The binder covers a patch of a UPF0033 domain-containing protein from Actinomycetes where a loop runs into a helix and exposes a cluster of hydrophobic side chains. Basic residues line one edge, and a second helix forms a polar rim. All structures and binding outcomes described here are predicted by computer, not measured.

Target sequence: MGFITLPKRRPTVERQVPQNPSAAHADAEAQAPQTDSGATYRLDTIGQVCPFPLVEAKRAIEQIDRGDRLQIDFDCTQATDSIPAWAASAGHDVTEFRQLDAATWSITVQKG

Starting minibinder, 81 residues: GVARVIRRLEALPEEDVRERGRLMKRLRRAIRREVPDRRLRDLLVEVVESFIDMYPANRDNPRWLHKASRAVAAYIRRALQ

Predicted complex (target, then binder):
């Protein structure tokens, strides 16, 4: 059964993953107990077809502060190129880029 | 209009990569012209532009372009209901 059969698009407008209200900030606070360089927020886009992992990343990065990190998990191969390209053009820094398994990746972008 | 371009995208054969690119640019223009709410309009334009940004590197991947463009079309149709 296609759980993410349909484009998540609507998640960004209606039920979305990354746009978290204040409660999400509380979650992020719990998720990032470290105090070294900023908070790390996780954005799970597994199951979303391109270009939606990139769209979600663009929207999520606007909700965090300079120096914070956004860890983006995705399984759309083309986002391995598009997310770093976007981060560079927007003045952000890719601080980690890993392949998690045969079809999934994780890229961490630090907001500049 | 937006609905007409979406119907054309949904009907476009997978292999017609060049027309898919043209239709996405037309979709962006139609959204700018026809969606009055600024926040919704900017969001939908960003979705289409994210596809357009990925298009050049994927010209030789018609299956991916087809899948991605249909996902964009479905998203916009639902957002405008």
């Amino acid at each position: 059964m296609g759980f993410i059969t349909l484009p998540k698009r609507r998640p960004t407008v209606e039920r979305q993953v990354p746009q978290n209200p204040s409660a999400a900030h509380a979650d992020a606070e719990a998720q990032a107990p470290q105090t070294d360089s900023g908070a790390t927020y996780r954005l799970d886009t597994i199951g979303q077809v391109c270009p939606f992992p990139l769209v979600e990343a663009k929207r999520a990065i606007e909700q965090i502060d300079r120096g914070d990190r956004l860890q983006i998990d995705f399984d759309c191969t083309q986002a391995t190129d598009s997310i770093p390209a976007w981060a560079a053009s927007a003045g952000h820094d890719v601080t980690e880029f890993r392949q998690l398994d045969a079809a999934t990746w994780s890229i961490t972008v630090q907001k500049g | 209009g937006v609905a007409r371009v979406i119907r054309r995208l949904e009907a476009l054969p997978e292999e017609d990569v060049r027309e898919r690119g043209r239709l996405m640019k037309r979709l962006r223009r139609a959204i700018r012209r026809e969606v009055p709410d600024r926040r919704l309009r900017d969001l939908l334009v960003e979705v289409v532009e994210s596809f357009i940004d990925m298009y050049p590197a994927n010209r030789d991947n018609p299956r991916w372009l087809h899948k991605a463009s249909r996902a964009v079309a479905a998203y916009i149709r639902r957002a405008l209901q």

The binder meets the target with its third and fourth helices. They lie over the target's hydrophobic V49, C50, P51, F52 and V55, reaching K58 and R59 on the basic edge and Q78 and S82 on the rim. Each candidate is made from, and compared with, the best design so far, called the parent sequence. Mutations always refer to the binder.

The first candidate carries V47L, in helix 3, where valine rests against target F52 and V55. Predicted binding is greatly reduced. No reliable bound arrangement emerges, so the leucine's contacts are unknown. A plausible reading is that the space over these target residues is too tight for a longer side chain.

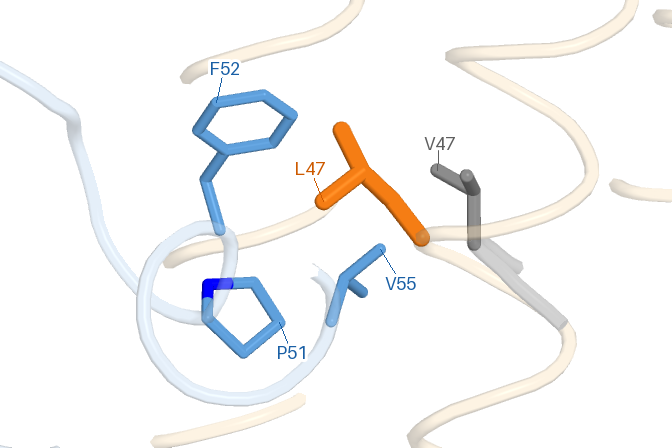
V47L beside target P51, F52 and V55, with the old side chain in gray, the new one in orange and target residues in blue. Here and below, any dashes link polar atoms that lie close in one sampled model; the text goes by what most predictions agree on, which may be fewer bonds.

A71V changes a helix 4 alanine that only grazes target V49 and F52. This candidate is a poorer predicted binder, and it cannot be placed on the target with confidence. The helix may pass too close to the target here to admit a branched residue.

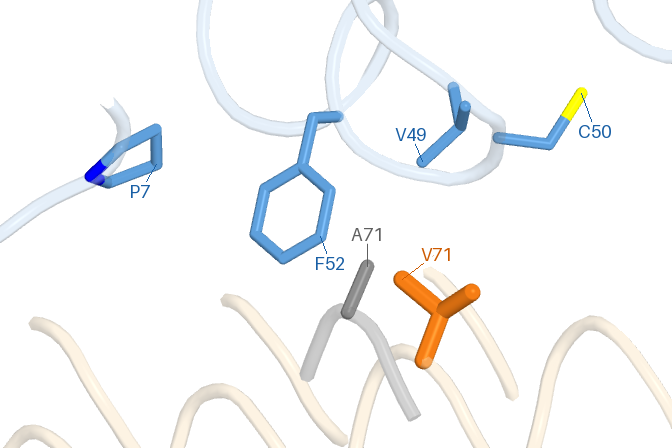
A71V with target P7, V49, C50 and F52.

M54T+K67Y alters both helices. Binder M54 lies across target C50, P51, Q78 and S82, while binder K67 leans on target V49. The pair is expected to give a much weaker binder, and its position on the target is uncertain. Threonine lacks methionine's reach and tyrosine adds a rigid ring, so either could be responsible.

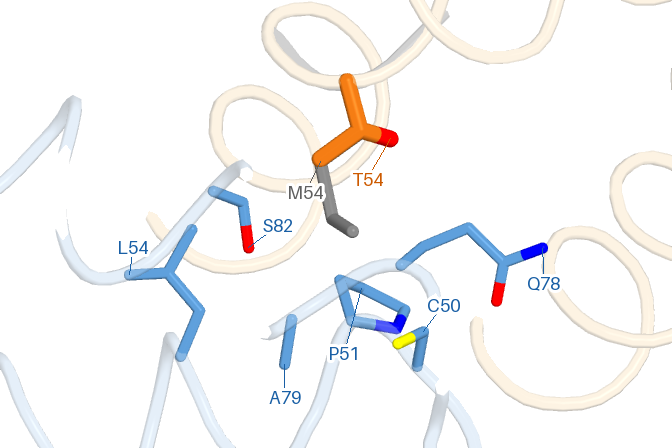
M54T, with the variant overlaid on the parent's pose, near target C50, P51, Q78 and S82.

S50F replaces a helix 3 serine that sits against target P51 and hydrogen-bonds to target K58. Predicted binding falls sharply, and no convincing complex forms. Phenylalanine cannot make that hydrogen bond, and its ring is probably too large for so close a contact.

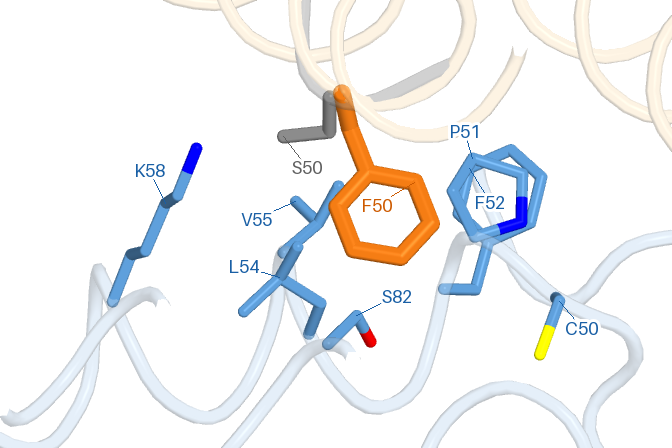
S50F, with the variant overlaid on the parent's pose, among target P51, L54, V55 and K58.

L43G removes a helix 3 side chain that contacts target R59. Predicted binding is improved, and this candidate becomes the parent sequence. The backbone of G43 now hydrogen-bonds to target R59, as does binder Y75. Taking away the leucine seems to let the arginine reach polar partners, which may outweigh glycine's usual cost to a helix.

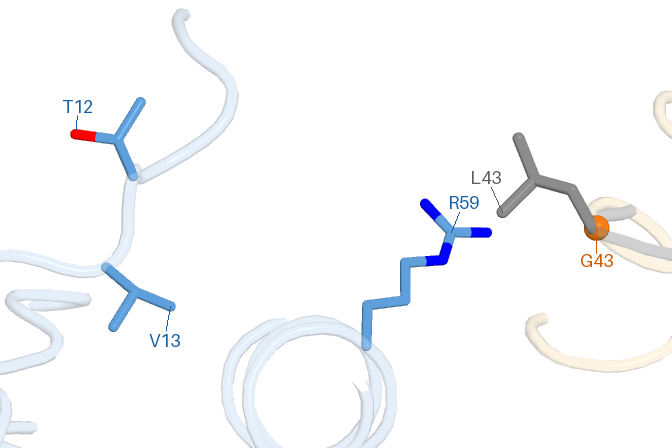
L43G with target T12, V13 and R59.

In N58I+W64L, the binder's loop asparagine only brushes target Q78, whereas its helix 4 tryptophan covers target C50 and Q78 and hydrogen-bonds to the latter. The result is a poorer predicted binder. I58 settles against target Q78, but L64 hardly reaches it, and binder M54 loses target S82. Surrounding a polar glutamine with aliphatic groups may be unfavorable, though the mutations cannot be judged separately.

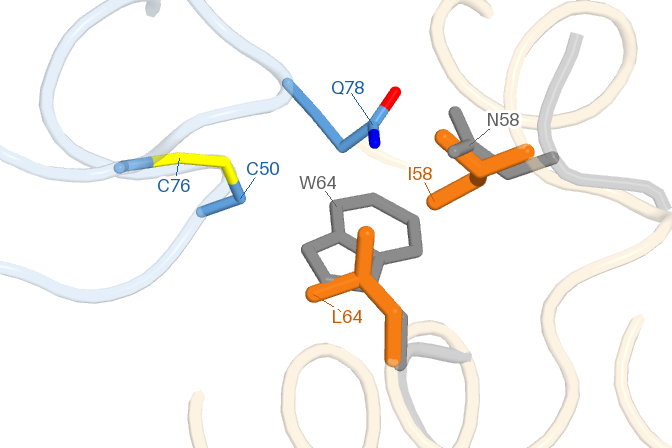
N58I+W64L with target C50, C76 and Q78.

M54G strips away the methionine spanning target C50, P51, Q78 and S82. This candidate is expected to be a far weaker binder. It has no dependable docked structure, which fits the idea that methionine supplies important packing between the target's loop and rim. Glycine may also loosen helix 3.

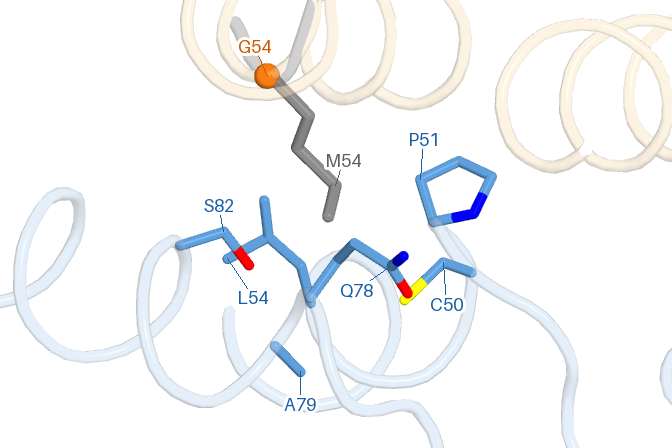
M54G, with the variant overlaid on the parent's pose, near target C50, P51, Q78 and S82.

W64N+V72I changes the tryptophan on target C50 and Q78 together with a helix 4 valine on target P51 and F52. Predicted binding is greatly reduced. N64 still touches target Q78 but gives up the hydrogen bond and C50, I72 keeps the valine's partners, and binder M54 loses target S82. Extra bulk at 72 may crowd the hydrophobic center, or asparagine may suit the helix poorly; the contacts do not settle it.

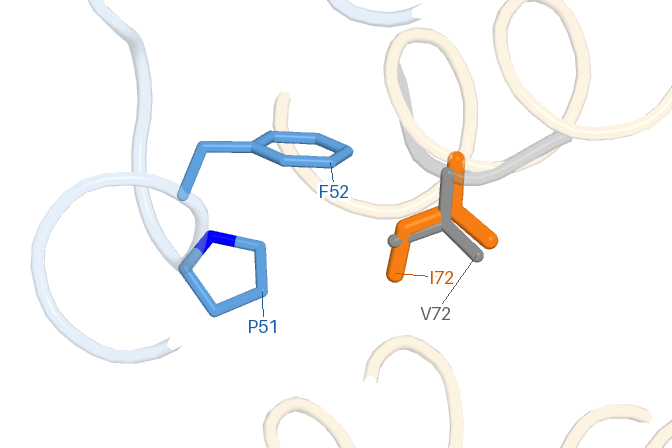
V72I by target P51 and F52, with the old binder overlaid on the new pose.

A74V enlarges a helix 4 alanine that has no consistent contact with the target. Predicted binding is essentially unchanged, so the parent sequence stays. V74 reaches target L6 while binder V72 loses target F52, and the gain and loss may cancel.

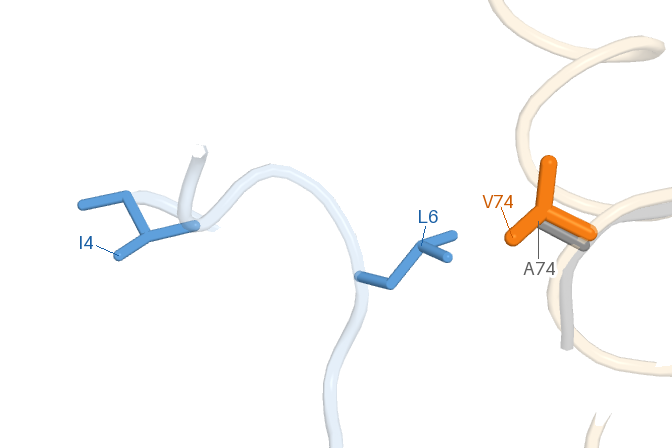
A74V with target I4 and L6.

W64A, on its own, trims the tryptophan that covers target C50 and hydrogen-bonds to target Q78. The candidate is a better predicted binder, and W64A joins L43G in the parent sequence. A64 retains only packing against target Q78, so the ring and its hydrogen bond appear dispensable. Binder M54 again loses target S82, making that loss an unlikely explanation for the earlier pairs. The contacts do not explain the gain, but a small, helix-favoring residue may seat more easily here.

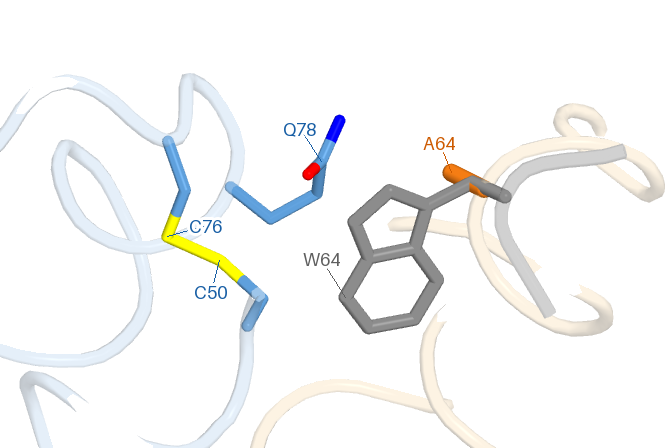
W64A with target C50, C76 and Q78.

N61Y+R78L changes a binder loop asparagine that skims target Q78 and a helix 4 arginine with no lasting target contact. A much weaker binder is expected. Neither new side chain engages the target steadily, so the contacts offer no explanation. An effect on the binder's own fold or charge is possible.

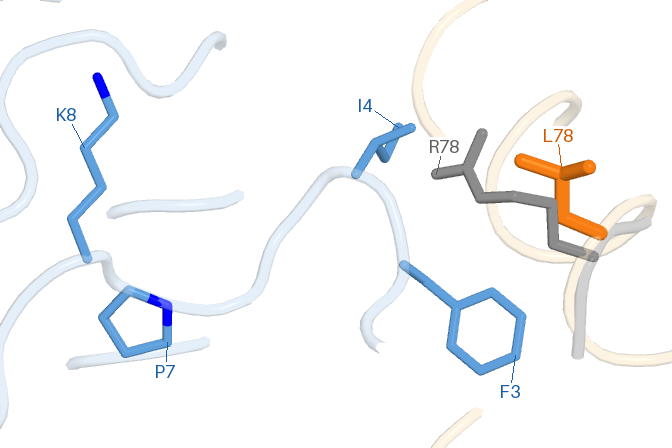
R78L with target F3, I4, P7 and K8.

V47A+Y75F alters two binder residues that meet target F52. The valine also touches target V55, and the helix 4 tyrosine hydrogen-bonds to target R59. Predicted binding drops steeply. A47 keeps target F52 but loses V55, while F75 lies against target I4, T5 and F52 with no hydroxyl to offer R59. That arginine also loses its hydrogen bond to binder G43 and its salt bridge to binder E46. Thinner packing and the broken polar network could both contribute.

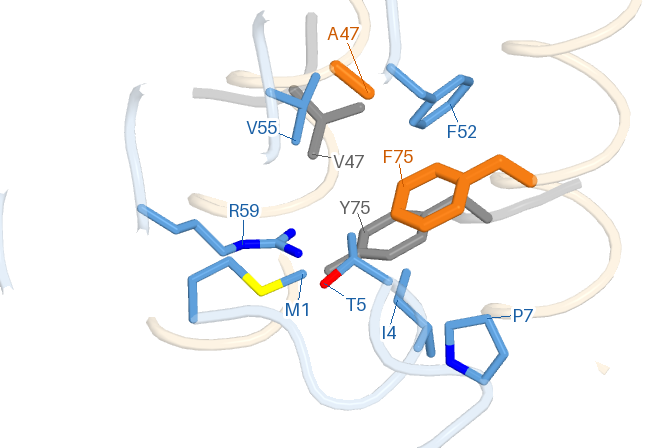
V47A+Y75F with target I4, T5, F52, V55 and R59.

M54I exchanges the methionine, now resting on target C50, P51 and Q78, for a branched residue of similar size. This is a poorer predicted binder. I54 makes only glancing contact with target C50 and S82, and binder A64 comes off target Q78. Hydrophobicity alone seems insufficient at a position that rewards length and flexibility.

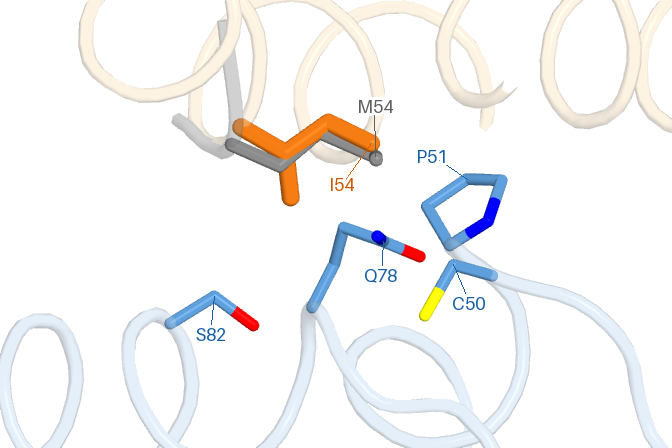
M54I with target C50, P51, Q78 and S82.

A68L enlarges a helix 4 alanine in light contact with target C50 and P51. Predicted binding is much reduced, and no trustworthy placement on the target remains. As at binder position 71, a light contact probably marks a tight approach with no cavity to fill.

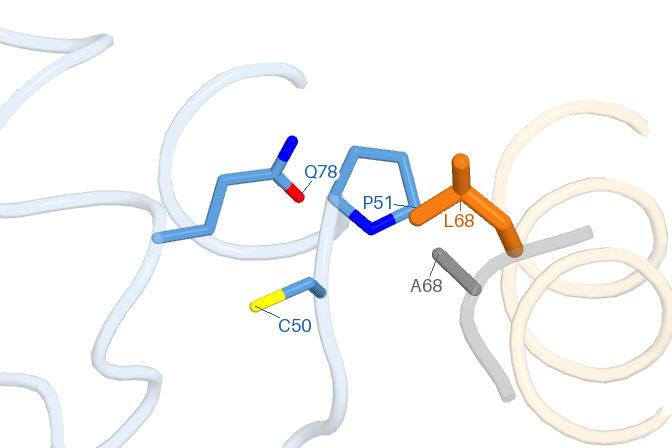
A68L with target C50, P51 and Q78.

E46L replaces a helix 3 glutamate that lies along target K58 and forms a salt bridge with target R59. The candidate is expected to be a stronger binder, and E46L is carried forward. L46 lies against both basic residues, although the salt bridge is gone and binder G43 loses its hydrogen bond to R59. Lysine and arginine have long hydrocarbon stems, and covering them may be worth more than an exposed charge pair.

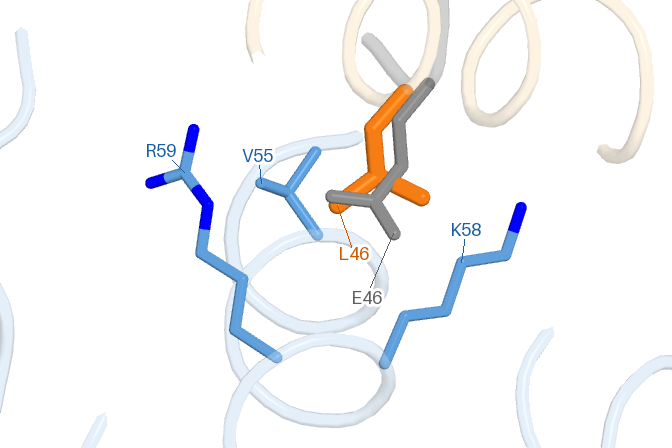
E46L with target V55, K58 and R59.

I52L+A57L changes two helix 3 residues, neither in steady contact with the target. Predicted binding is improved, and both enter the parent sequence. Binder L52 stays out of the interface, while L57 reaches target D81 and S82. Added packing on the rim is the likelier cause, but neither mutation is tested alone.

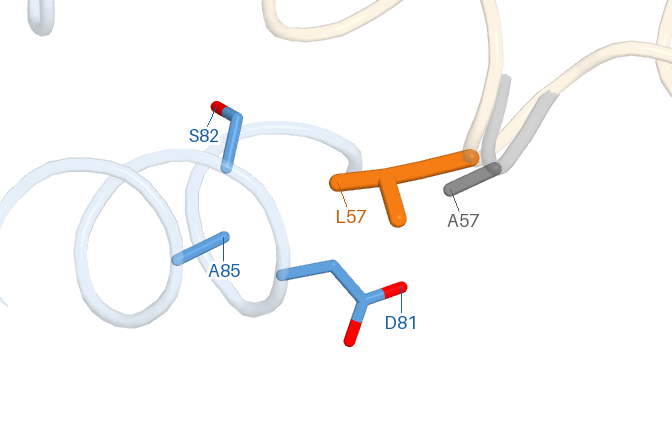
A57L with target D81, S82 and A85.

L46D+A74W replaces the leucine on target K58 and R59 and an alanine that, in this parent sequence, rests on target L6. The candidate is a poorer predicted binder and is not kept. D46 merely grazes target V55, and W74 scarcely meets target L6. Target R59 regains its hydrogen bond to binder G43 but loses the one to binder Y75. Aspartate may be too short and polar to cover the basic side chains, though the tryptophan could share the blame.

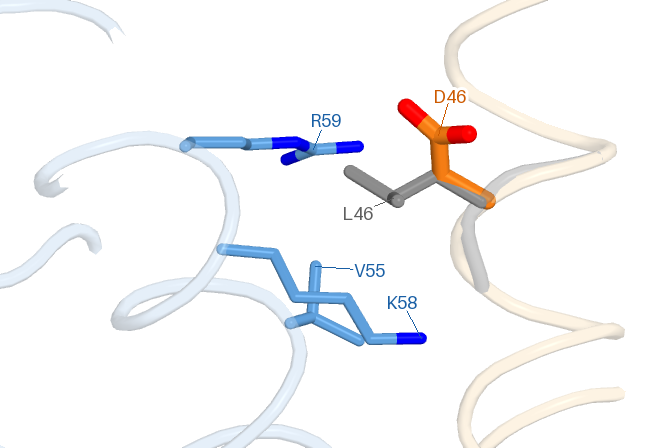
L46D with target V55, K58 and R59.

The best design overall carries L43G+E46L+I52L+A57L+W64A. It is a far better predicted binder than the starting design, and its interface is modelled with confidence.

Final sequence: GVARVIRRLEALPEEDVRERGRLMKRLRRAIRREVPDRRLRDGLVLVVESFLDMYPLNRDNPRALHKASRAVAAYIRRALQ

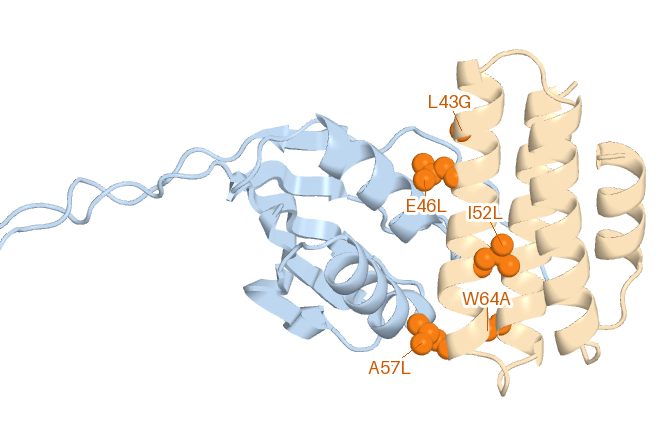
The whole final complex, with the target in pale blue, the binder in pale orange and side chains that differ from the start as orange spheres.

The predictions favor a close fit over the target's hydrophobic center. That means valine at binder position 47 against target F52 and V55, valine at 72 against target P51, and a long, flexible methionine at 54 across target C50, P51 and Q78. Small residues are preferred around them: serine at binder position 50, which hydrogen-bonds to target K58, and alanine at 64, 68 and 71.

On the basic edge, the favored design has glycine at binder position 43, leucine at 46 along target K58 and R59, and tyrosine at 75 touching target F52 and hydrogen-bonding to R59. Binder D53 adds a salt bridge to target K58. At the margins, binder L57 covers target D81 and S82, binder K67 meets target V49, and binder R70, A74 and R78 lie along the target's I4 and L6.

The predictions argue against extra bulk at binder positions 47, 50, 68 and 71, and against shortening or branching the side chain at 54. Aspartate at 46 and loss of the hydroxyl at 75 also look unfavorable, though each appears only alongside another mutation.